Mutating a nanobody against a VOC family protein

The surface that the nanobody covers combines a helical stretch, the face of some neighbouring strands and the loops around them, with aromatic and aliphatic side chains lying among charged ones. It belongs to a VOC family protein from Timonella senegalensis, and the sequence used may be a single domain of that protein. All structures and binding effects described here come from computation, and none has been measured.

Target sequence: MRHPPLQLRSKNGTQLSDCLDCTLPHELAQWWAKTLGRDVEPQDAEFIASMISKGFAREDETMQFNGALVWKSGAALTATATSPRLLFQEVPESKKVKNRLHLDVYVEEGTLDQAKDDLLERGATFMHRGSQGPHHWYTFQDPEGNEFCVAER

Starting nanobody sequence: DVQLQESGGGSVQAGGSLTLSCTASGLRSSLTLMGWYRQAPGKERELIATIANRGTPEYKDSVQGRFIITRDNTGDNTKSTVTLQMNRLKPEDTAVYYCNTFDILRLETTWGQGTRVTVSS

In silico complex, binder last:
């Protein structure tokens, strides 16, 4: 019998995990993993197959992605010491209005203009350049149209 | 948040039966496992029965054939009730029984408060 992970009870205070609603969780997770220098969380194909064989899940709740059996409705980036796990969850609704919460991505290596060129090559949409005093940034949309900013620290 | 409401339990003589119930609300995914764990005094908590939205339940060998887990979901899958029918109870089944949910995509576990079951000789 395969066990779910045992979770320790939380201590004091509020904890945060992140979730981004999207159309194509695996493609978007892979895109953001490269953009953030983070890892896509591997999914356990043998566990998924066992869930299907037990009738706990249907085949139409899974898909093949990059040669691996994965859950259709979600993908994630592994948590780091400084960033919580980021879940990408499939939803039926398309984005229709500007995001009210967005990511600010800080360039750690290279220049801001190099980052802009890389993002354009990888299919982000440039929106505009902003500035305040000596500080400037670029606003982009990711491949699903989610707004985010890129800046130097 | 997922909320769990447990009921049932109590004391029974060996050979008797008890039914435990657990209602989960606030479920955010159809890919949610529910199940029952138990912890006897001085022992580690152990998984005894697992069930998803549908399909054949899975049991620990020591309860196979005696315990029956069933699950009933509301139409929108945000609320589920699992029932553990415990038959032919033995003194070894004495433990605190915990209902549990596991959201497969979020990797989030929720535990019930625990329901004491005592089986006397």

Residues are numbered sequentially along each chain, with no antibody numbering scheme. At the start, the nanobody's L31 and L33 in CDR1 rest on the target's W71 and M51, respectively. In CDR2, T50 and A52 lie against the target's F56, and E58 forms a salt bridge with its K54. CDR3 residues 104 to 107 run across the target's F47, W71, S73, G74, R85, L87 and Q89. Each round mutates the current lead, the best design so far, and is judged against it.

The first round changes T to D at position 109, in CDR3, and predicted affinity rises. The threonine has no steady contact with the target, whereas the aspartate just reaches the target's R2. The contact is light, but a negative charge near an arginine is plausibly favorable. This variant becomes the current lead.

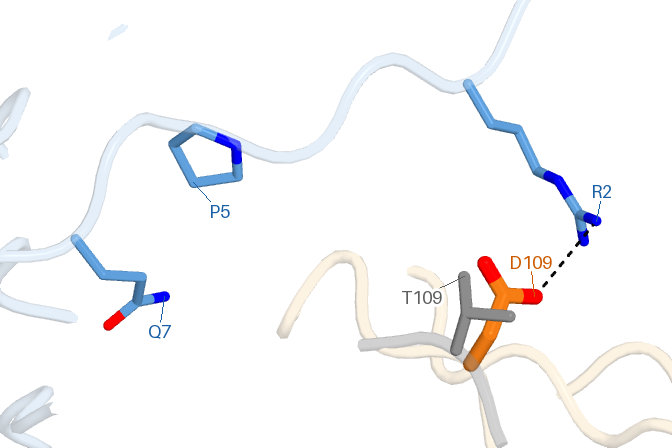
T to D at position 109 near the target's R2, P5 and Q7, with the old side chain gray, the new one orange and target residues blue. Each close-up shows one of several predicted models, with close polar atoms joined by dashes; only those that persist from model to model count as bonds in the text.

The next round pairs L to P at position 33, in CDR1, with L to Q at position 105, in CDR3. The variant is predicted to bind far worse, and it cannot be placed on the target with confidence. In the lead, L33 lies against the target's M51 and F56. L105 nestles among the target's W71, S73, G74 and L87 while its backbone hydrogen-bonds to R85. Proline constrains the backbone and glutamine puts a polar group into largely nonpolar surroundings, so either could be responsible. Neither is kept.

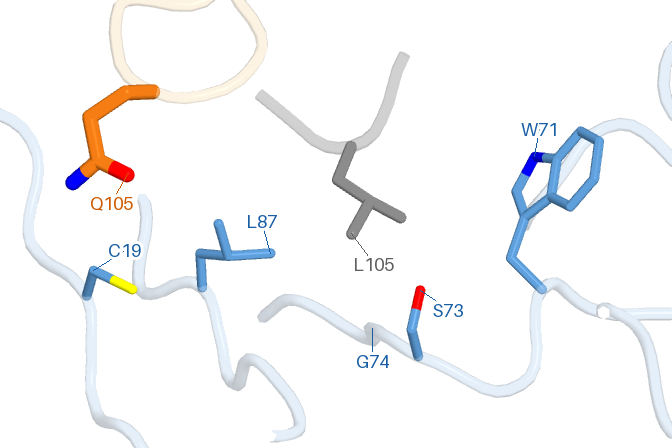
L to Q at position 105, laid onto the earlier design's pose, with the target's C19, W71, S73, G74 and L87.

F to D at position 102, in CDR3, is predicted to be very harmful. The lead's phenylalanine packs against the target's R2, and the aspartate variant has no reliable pose. An acid might seem a natural partner for arginine, but the ring probably supplies packing, against the target or within the nanobody, that a small charged group cannot replace. F102 stays.

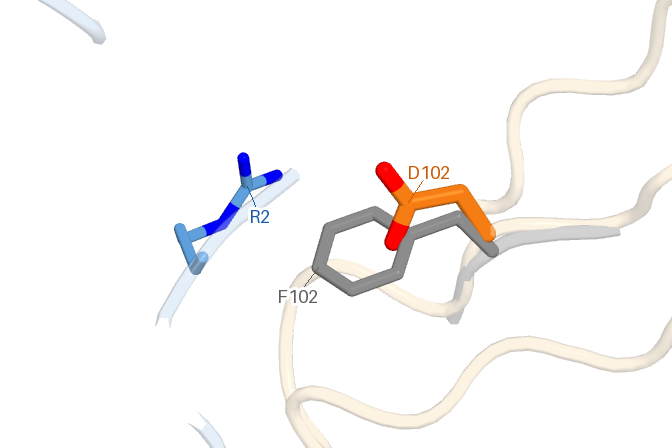
F to D at position 102, beside the target's R2.

Two mutations then come together, R to G at position 54 in CDR2 and I to V at position 104 in CDR3, and the result is a better predicted binder. The nanobody's R54 presses against the target's R58, bringing like charges close, while glycine makes no steady contact and presumably relieves the repulsion. At position 104, isoleucine in the lead contacts the target's W71, and the smaller valine contacts both F47 and W71. This round cannot divide the credit, and both mutations pass into the current lead.

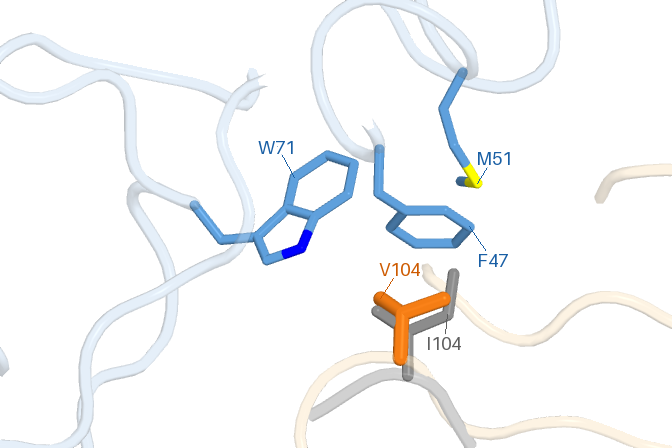
I to V at position 104, with the target's F47, M51 and W71.

With T to I at position 56, in CDR2, predicted affinity falls. Threonine sits against the target's G55 and hydrogen-bonds to its backbone. Isoleucine has a similar branched shape but no hydroxyl, and it only grazes the target's K54, G55 and F56. The nanobody's F102 gains packing on the target's F47, which apparently does not make up for the lost hydrogen bond and close fit. The lead keeps T56.

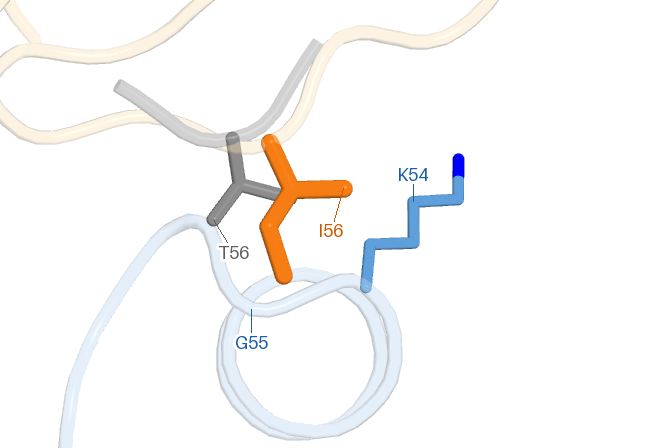
T to I at position 56, next to the target's K54 and G55.

Combining L to F at position 33 with L to T at position 105 gives a much poorer predicted binder, with no dependable pose. Phenylalanine is hydrophobic but may be too bulky for the space leucine occupies against the target's M51 and F56. Threonine is shorter and more polar than leucine, and may fail to span the target's W71 and L87. The two effects cannot be separated, and both leucines remain.

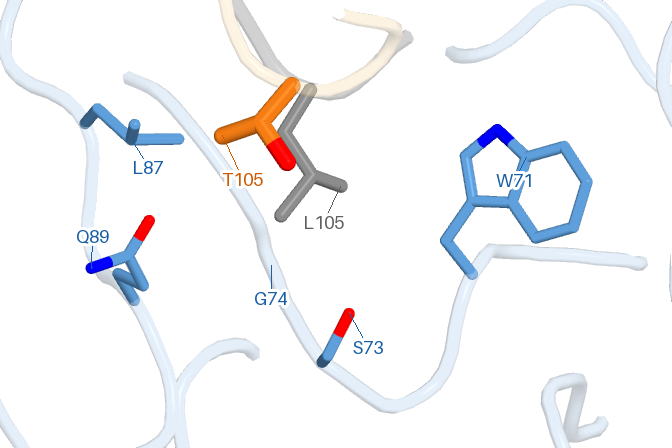
L to T at position 105, laid onto the earlier design's pose, with the target's W71, S73, G74, L87 and Q89.

Changing V to I at position 104 restores the starting residue while keeping G54, and is predicted to be harmful. Valine contacts the target's F47 and W71, but isoleucine contacts only W71. Elsewhere, the salt bridge between the nanobody's E58 and the target's K54 disappears, which suggests that the extra carbon shifts how the nanobody sits. This isolates a contribution from valine in the earlier pair, although the worth of G54 alone remains unknown. V104 stays.

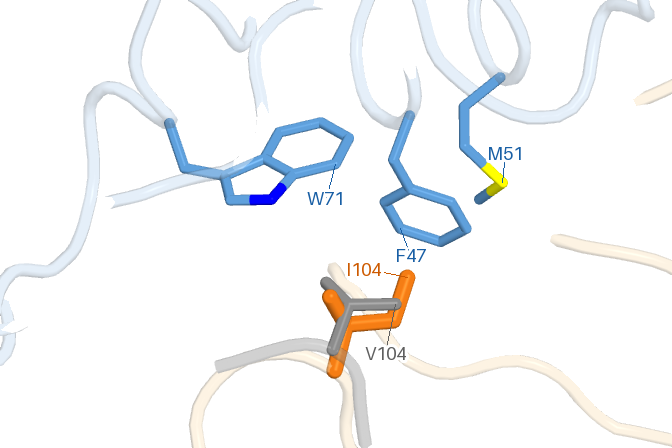
V to I at position 104, with the target's F47, M51 and W71.

R to D at position 106, in CDR3, makes predicted affinity fall sharply. Arginine lies along the target's L87 and hydrogen-bonds to its Q89. Aspartate trades those contacts for a salt bridge with the target's R85, and the neighbouring L105 of the nanobody also loses its hold on L87. The new charge pair seems a poor exchange for a long side chain that both packs and hydrogen-bonds. The mutation is dropped.

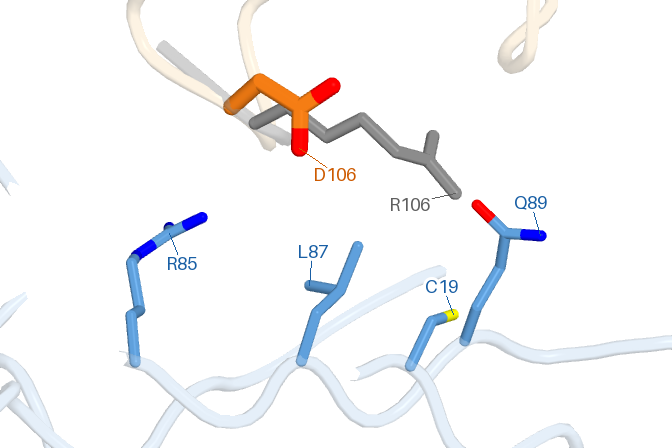
R to D at position 106, among the target's C19, R85, L87 and Q89.

The variant with L to Y at position 31, in CDR1, is predicted to bind much worse. Leucine in the lead rests on the target's E61 and W71. Tyrosine could in principle stack on a tryptophan, but no trustworthy pose emerges. The larger, more rigid side chain may simply not fit, and the lead retains L31.

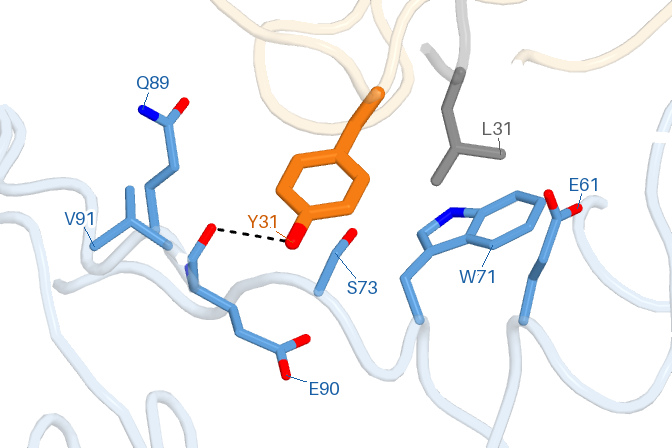
L to Y at position 31, with the target's E61, W71, S73 and Q89 among the residues drawn.

Another round combines V to I at position 104 with D to T at position 109, and predicted affinity falls steeply, leaving the pose uncertain. In the current lead, V104 contacts the target's F47 and W71, and D109 now forms a salt bridge with the target's R2. Isoleucine alone costs less than this pair does, so losing the salt bridge probably adds to the damage, in keeping with the first round. V104 and D109 both stay.

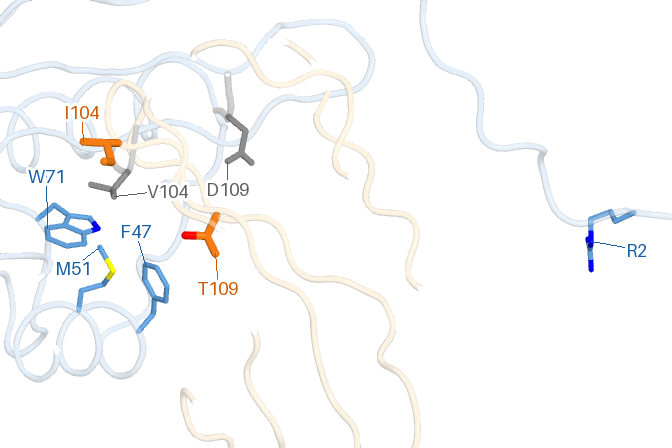
V to I at position 104 and D to T at position 109, with the target's R2, F47, M51 and W71.

T to V at position 56 together with L to Y at position 105 is predicted to be strongly harmful, and the variant finds no convincing placement. Valine matches threonine in size but cannot hydrogen-bond to the backbone of the target's G55. Tyrosine brings a large ring to the spot that leucine fills between the target's W71, S73, G74 and L87. Either loss of fit could explain the result, and the lead is unchanged.

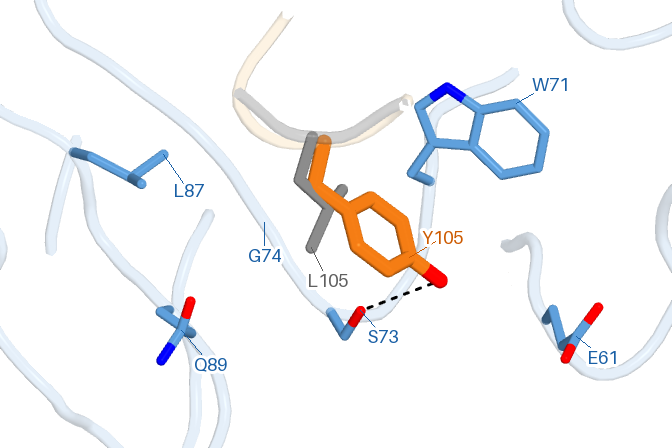
L to Y at position 105, with the target's E61, W71, S73, G74, L87 and Q89.

R to H at position 106 yields a far poorer predicted binder, whose position on the target is unresolved. Histidine can form hydrogen bonds, but it is shorter than arginine and mostly neutral. As with aspartate, the likely problem is that it cannot both lie along the target's L87 and reach Q89. R106 is retained.

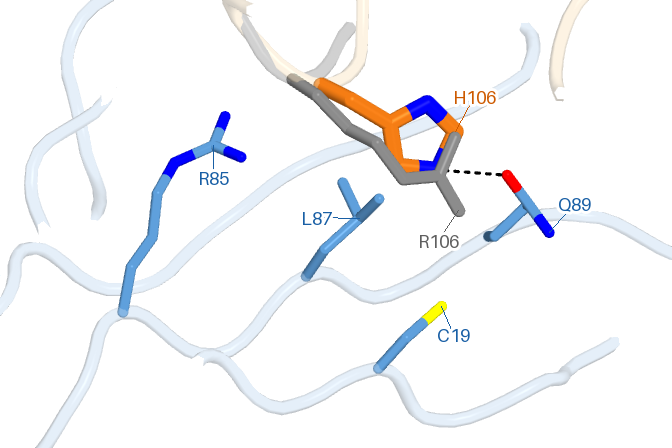
R to H at position 106, among the target's C19, R85, L87 and Q89.

After T to Q at position 56, the nanobody is predicted to bind worse. Glutamine loses threonine's hydrogen bond to the target's G55 and only brushes K54, G55 and F56, while the nanobody's E58 stops packing on the target's F56. Taken with the isoleucine result, this suggests that neither branching nor polarity is enough, and that the site suits a hydroxyl held close to the backbone. Threonine stays.

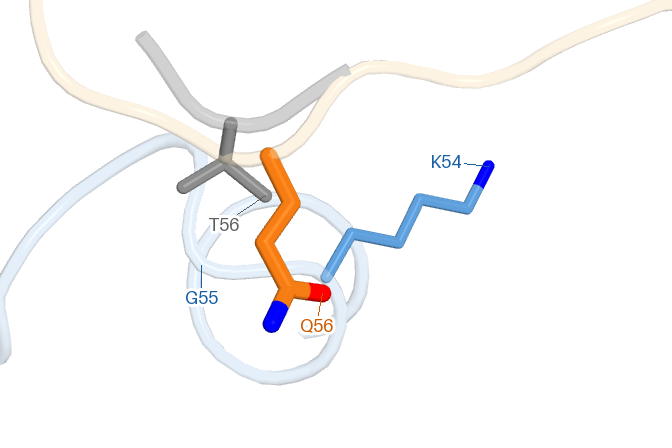
T to Q at position 56, next to the target's K54 and G55.

R to G at position 28, in CDR1, is tried alongside R to W at position 106, and predicted affinity drops heavily, with no credible pose. The lead's R28 has only a glancing contact with the target's Q89, whereas R106 hydrogen-bonds to it and packs on L87. The other substitutions at position 106 make tryptophan the likelier cause, but glycine may also loosen CDR1 and is not tested alone. Both arginines are kept.

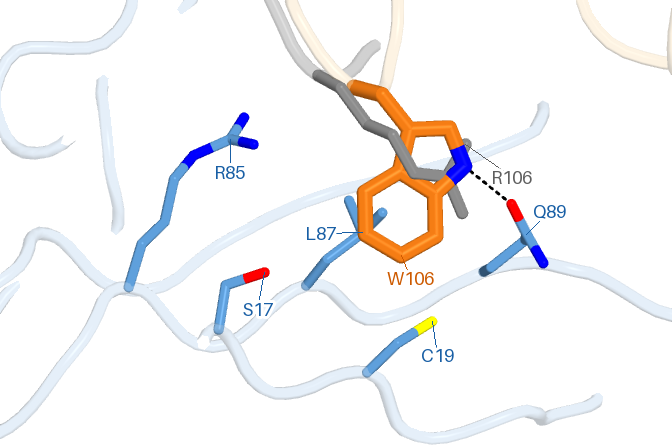
R to W at position 106, with the target's S17, C19, R85, L87 and Q89.

V to W at position 104 is predicted to be severely harmful. Valine tucks against the target's F47 and W71, while the tryptophan variant cannot be positioned reliably. Aromatic neighbours do not guarantee room for another ring. Since even isoleucine is predicted to bind worse, limited space is the simplest inference, and valine remains.

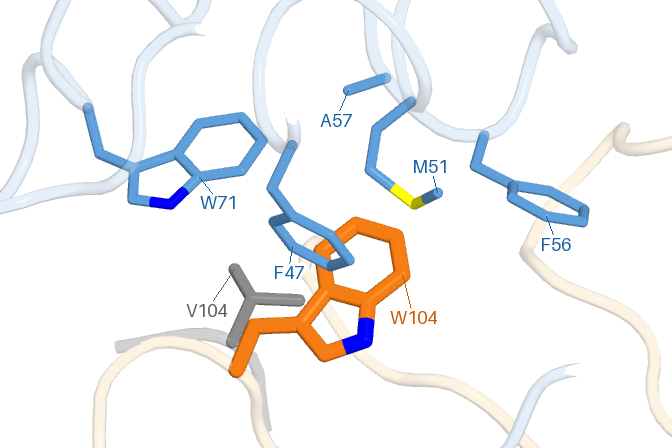
V to W at position 104, with the target's F47, M51, F56, A57 and W71.

L to I at position 33 produces a much poorer predicted binder. Leucine contacts both M51 and F56 of the target, but isoleucine keeps only M51, and the nanobody's T50 also comes away from F56. The two side chains are isomers, so the position of the branch appears to matter for packing around this target ring. The lead keeps L33.

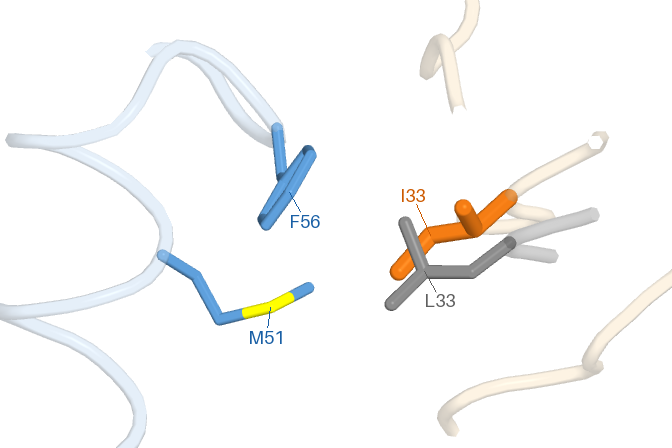
L to I at position 33, with the target's M51 and F56.

E to D at position 108, in CDR3, is predicted to be harmless, leaving binding about the same. Glutamate only skims the target's Q7, and the shorter aspartate has no steady contact. The charge is preserved and there seems to be little interaction to lose. With no gain, the lead keeps E108.

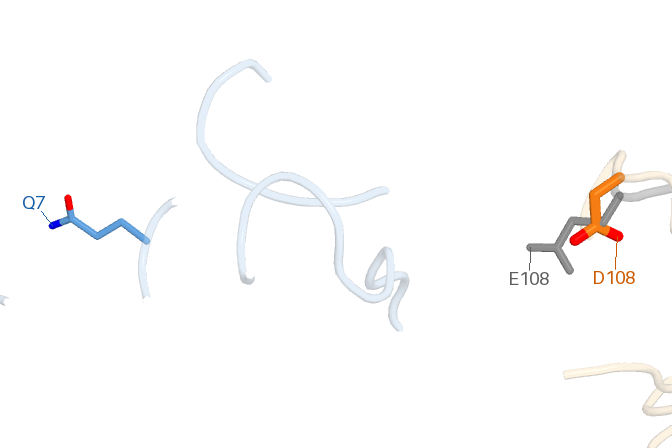
E to D at position 108, near the target's Q7.

With S to T at position 29, in CDR1, predicted affinity rises sharply. Serine has no steady target contact, and threonine makes only a light one with the target's Q89. Elsewhere, the nanobody's T56 gains packing on the target's F56, and L105 gains packing on Q89. The direct contact is too slight to explain so large a change, though the branched side chain may steady CDR1 and help the interface settle. This variant becomes the current lead.

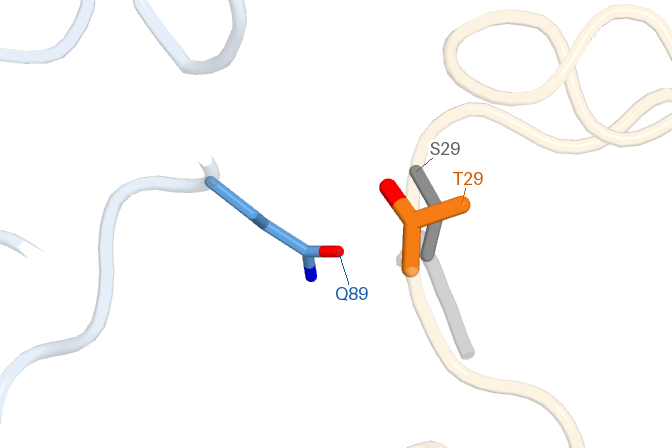
S to T at position 29, near the target's Q89.

That lead is the best design overall. It carries T29, G54, V104 and D109, is predicted to bind far better than the starting nanobody, and has a confidently modelled interface. In that model, the nanobody's R28 makes a backbone hydrogen bond with the target's Q89, and V104 packs on W71, though no longer on F47.

Final nanobody sequence: DVQLQESGGGSVQAGGSLTLSCTASGLRTSLTLMGWYRQAPGKERELIATIANGGTPEYKDSVQGRFIITRDNTGDNTKSTVTLQMNRLKPEDTAVYYCNTFDVLRLEDTWGQGTRVTVSS

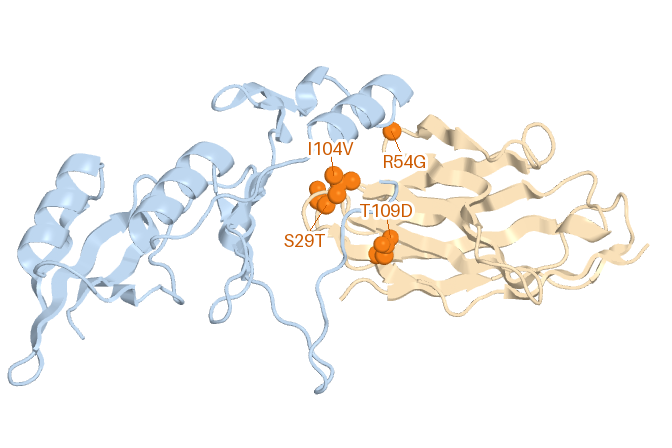
The whole final complex, with the target pale blue, the nanobody pale orange and the side chains that differ from the start as orange spheres.

For this target, the predictions favor closely fitted aliphatic side chains around two aromatic residues. The target's W71 is best met by the nanobody's L31, a small V104 and L105, which also covers S73, G74, L87 and Q89, although position 105 is only ever changed in pairs. The target's M51 and F56 favor leucine at position 33, with T50, A52, T56 and E58 completing the packing on F56.

Around this core, the predictions favor threonine at position 56 for the backbone of the target's G55, and a long arginine at 106 for its L87 and Q89. They favor F102 and an acid at 109 near the target's R2, and threonine at 29, probably for an indirect effect. E58 pairs with the target's K54 but is never mutated, and position 108 accepts either acid. The predictions argue against large rings at positions 31 and 104, isoleucine at 33, 56 or 104, and giving up packing for an apparent charge match at 102 or 106. A positive charge at position 54, facing the target's R58, is probably also best avoided, though its removal is never tested alone.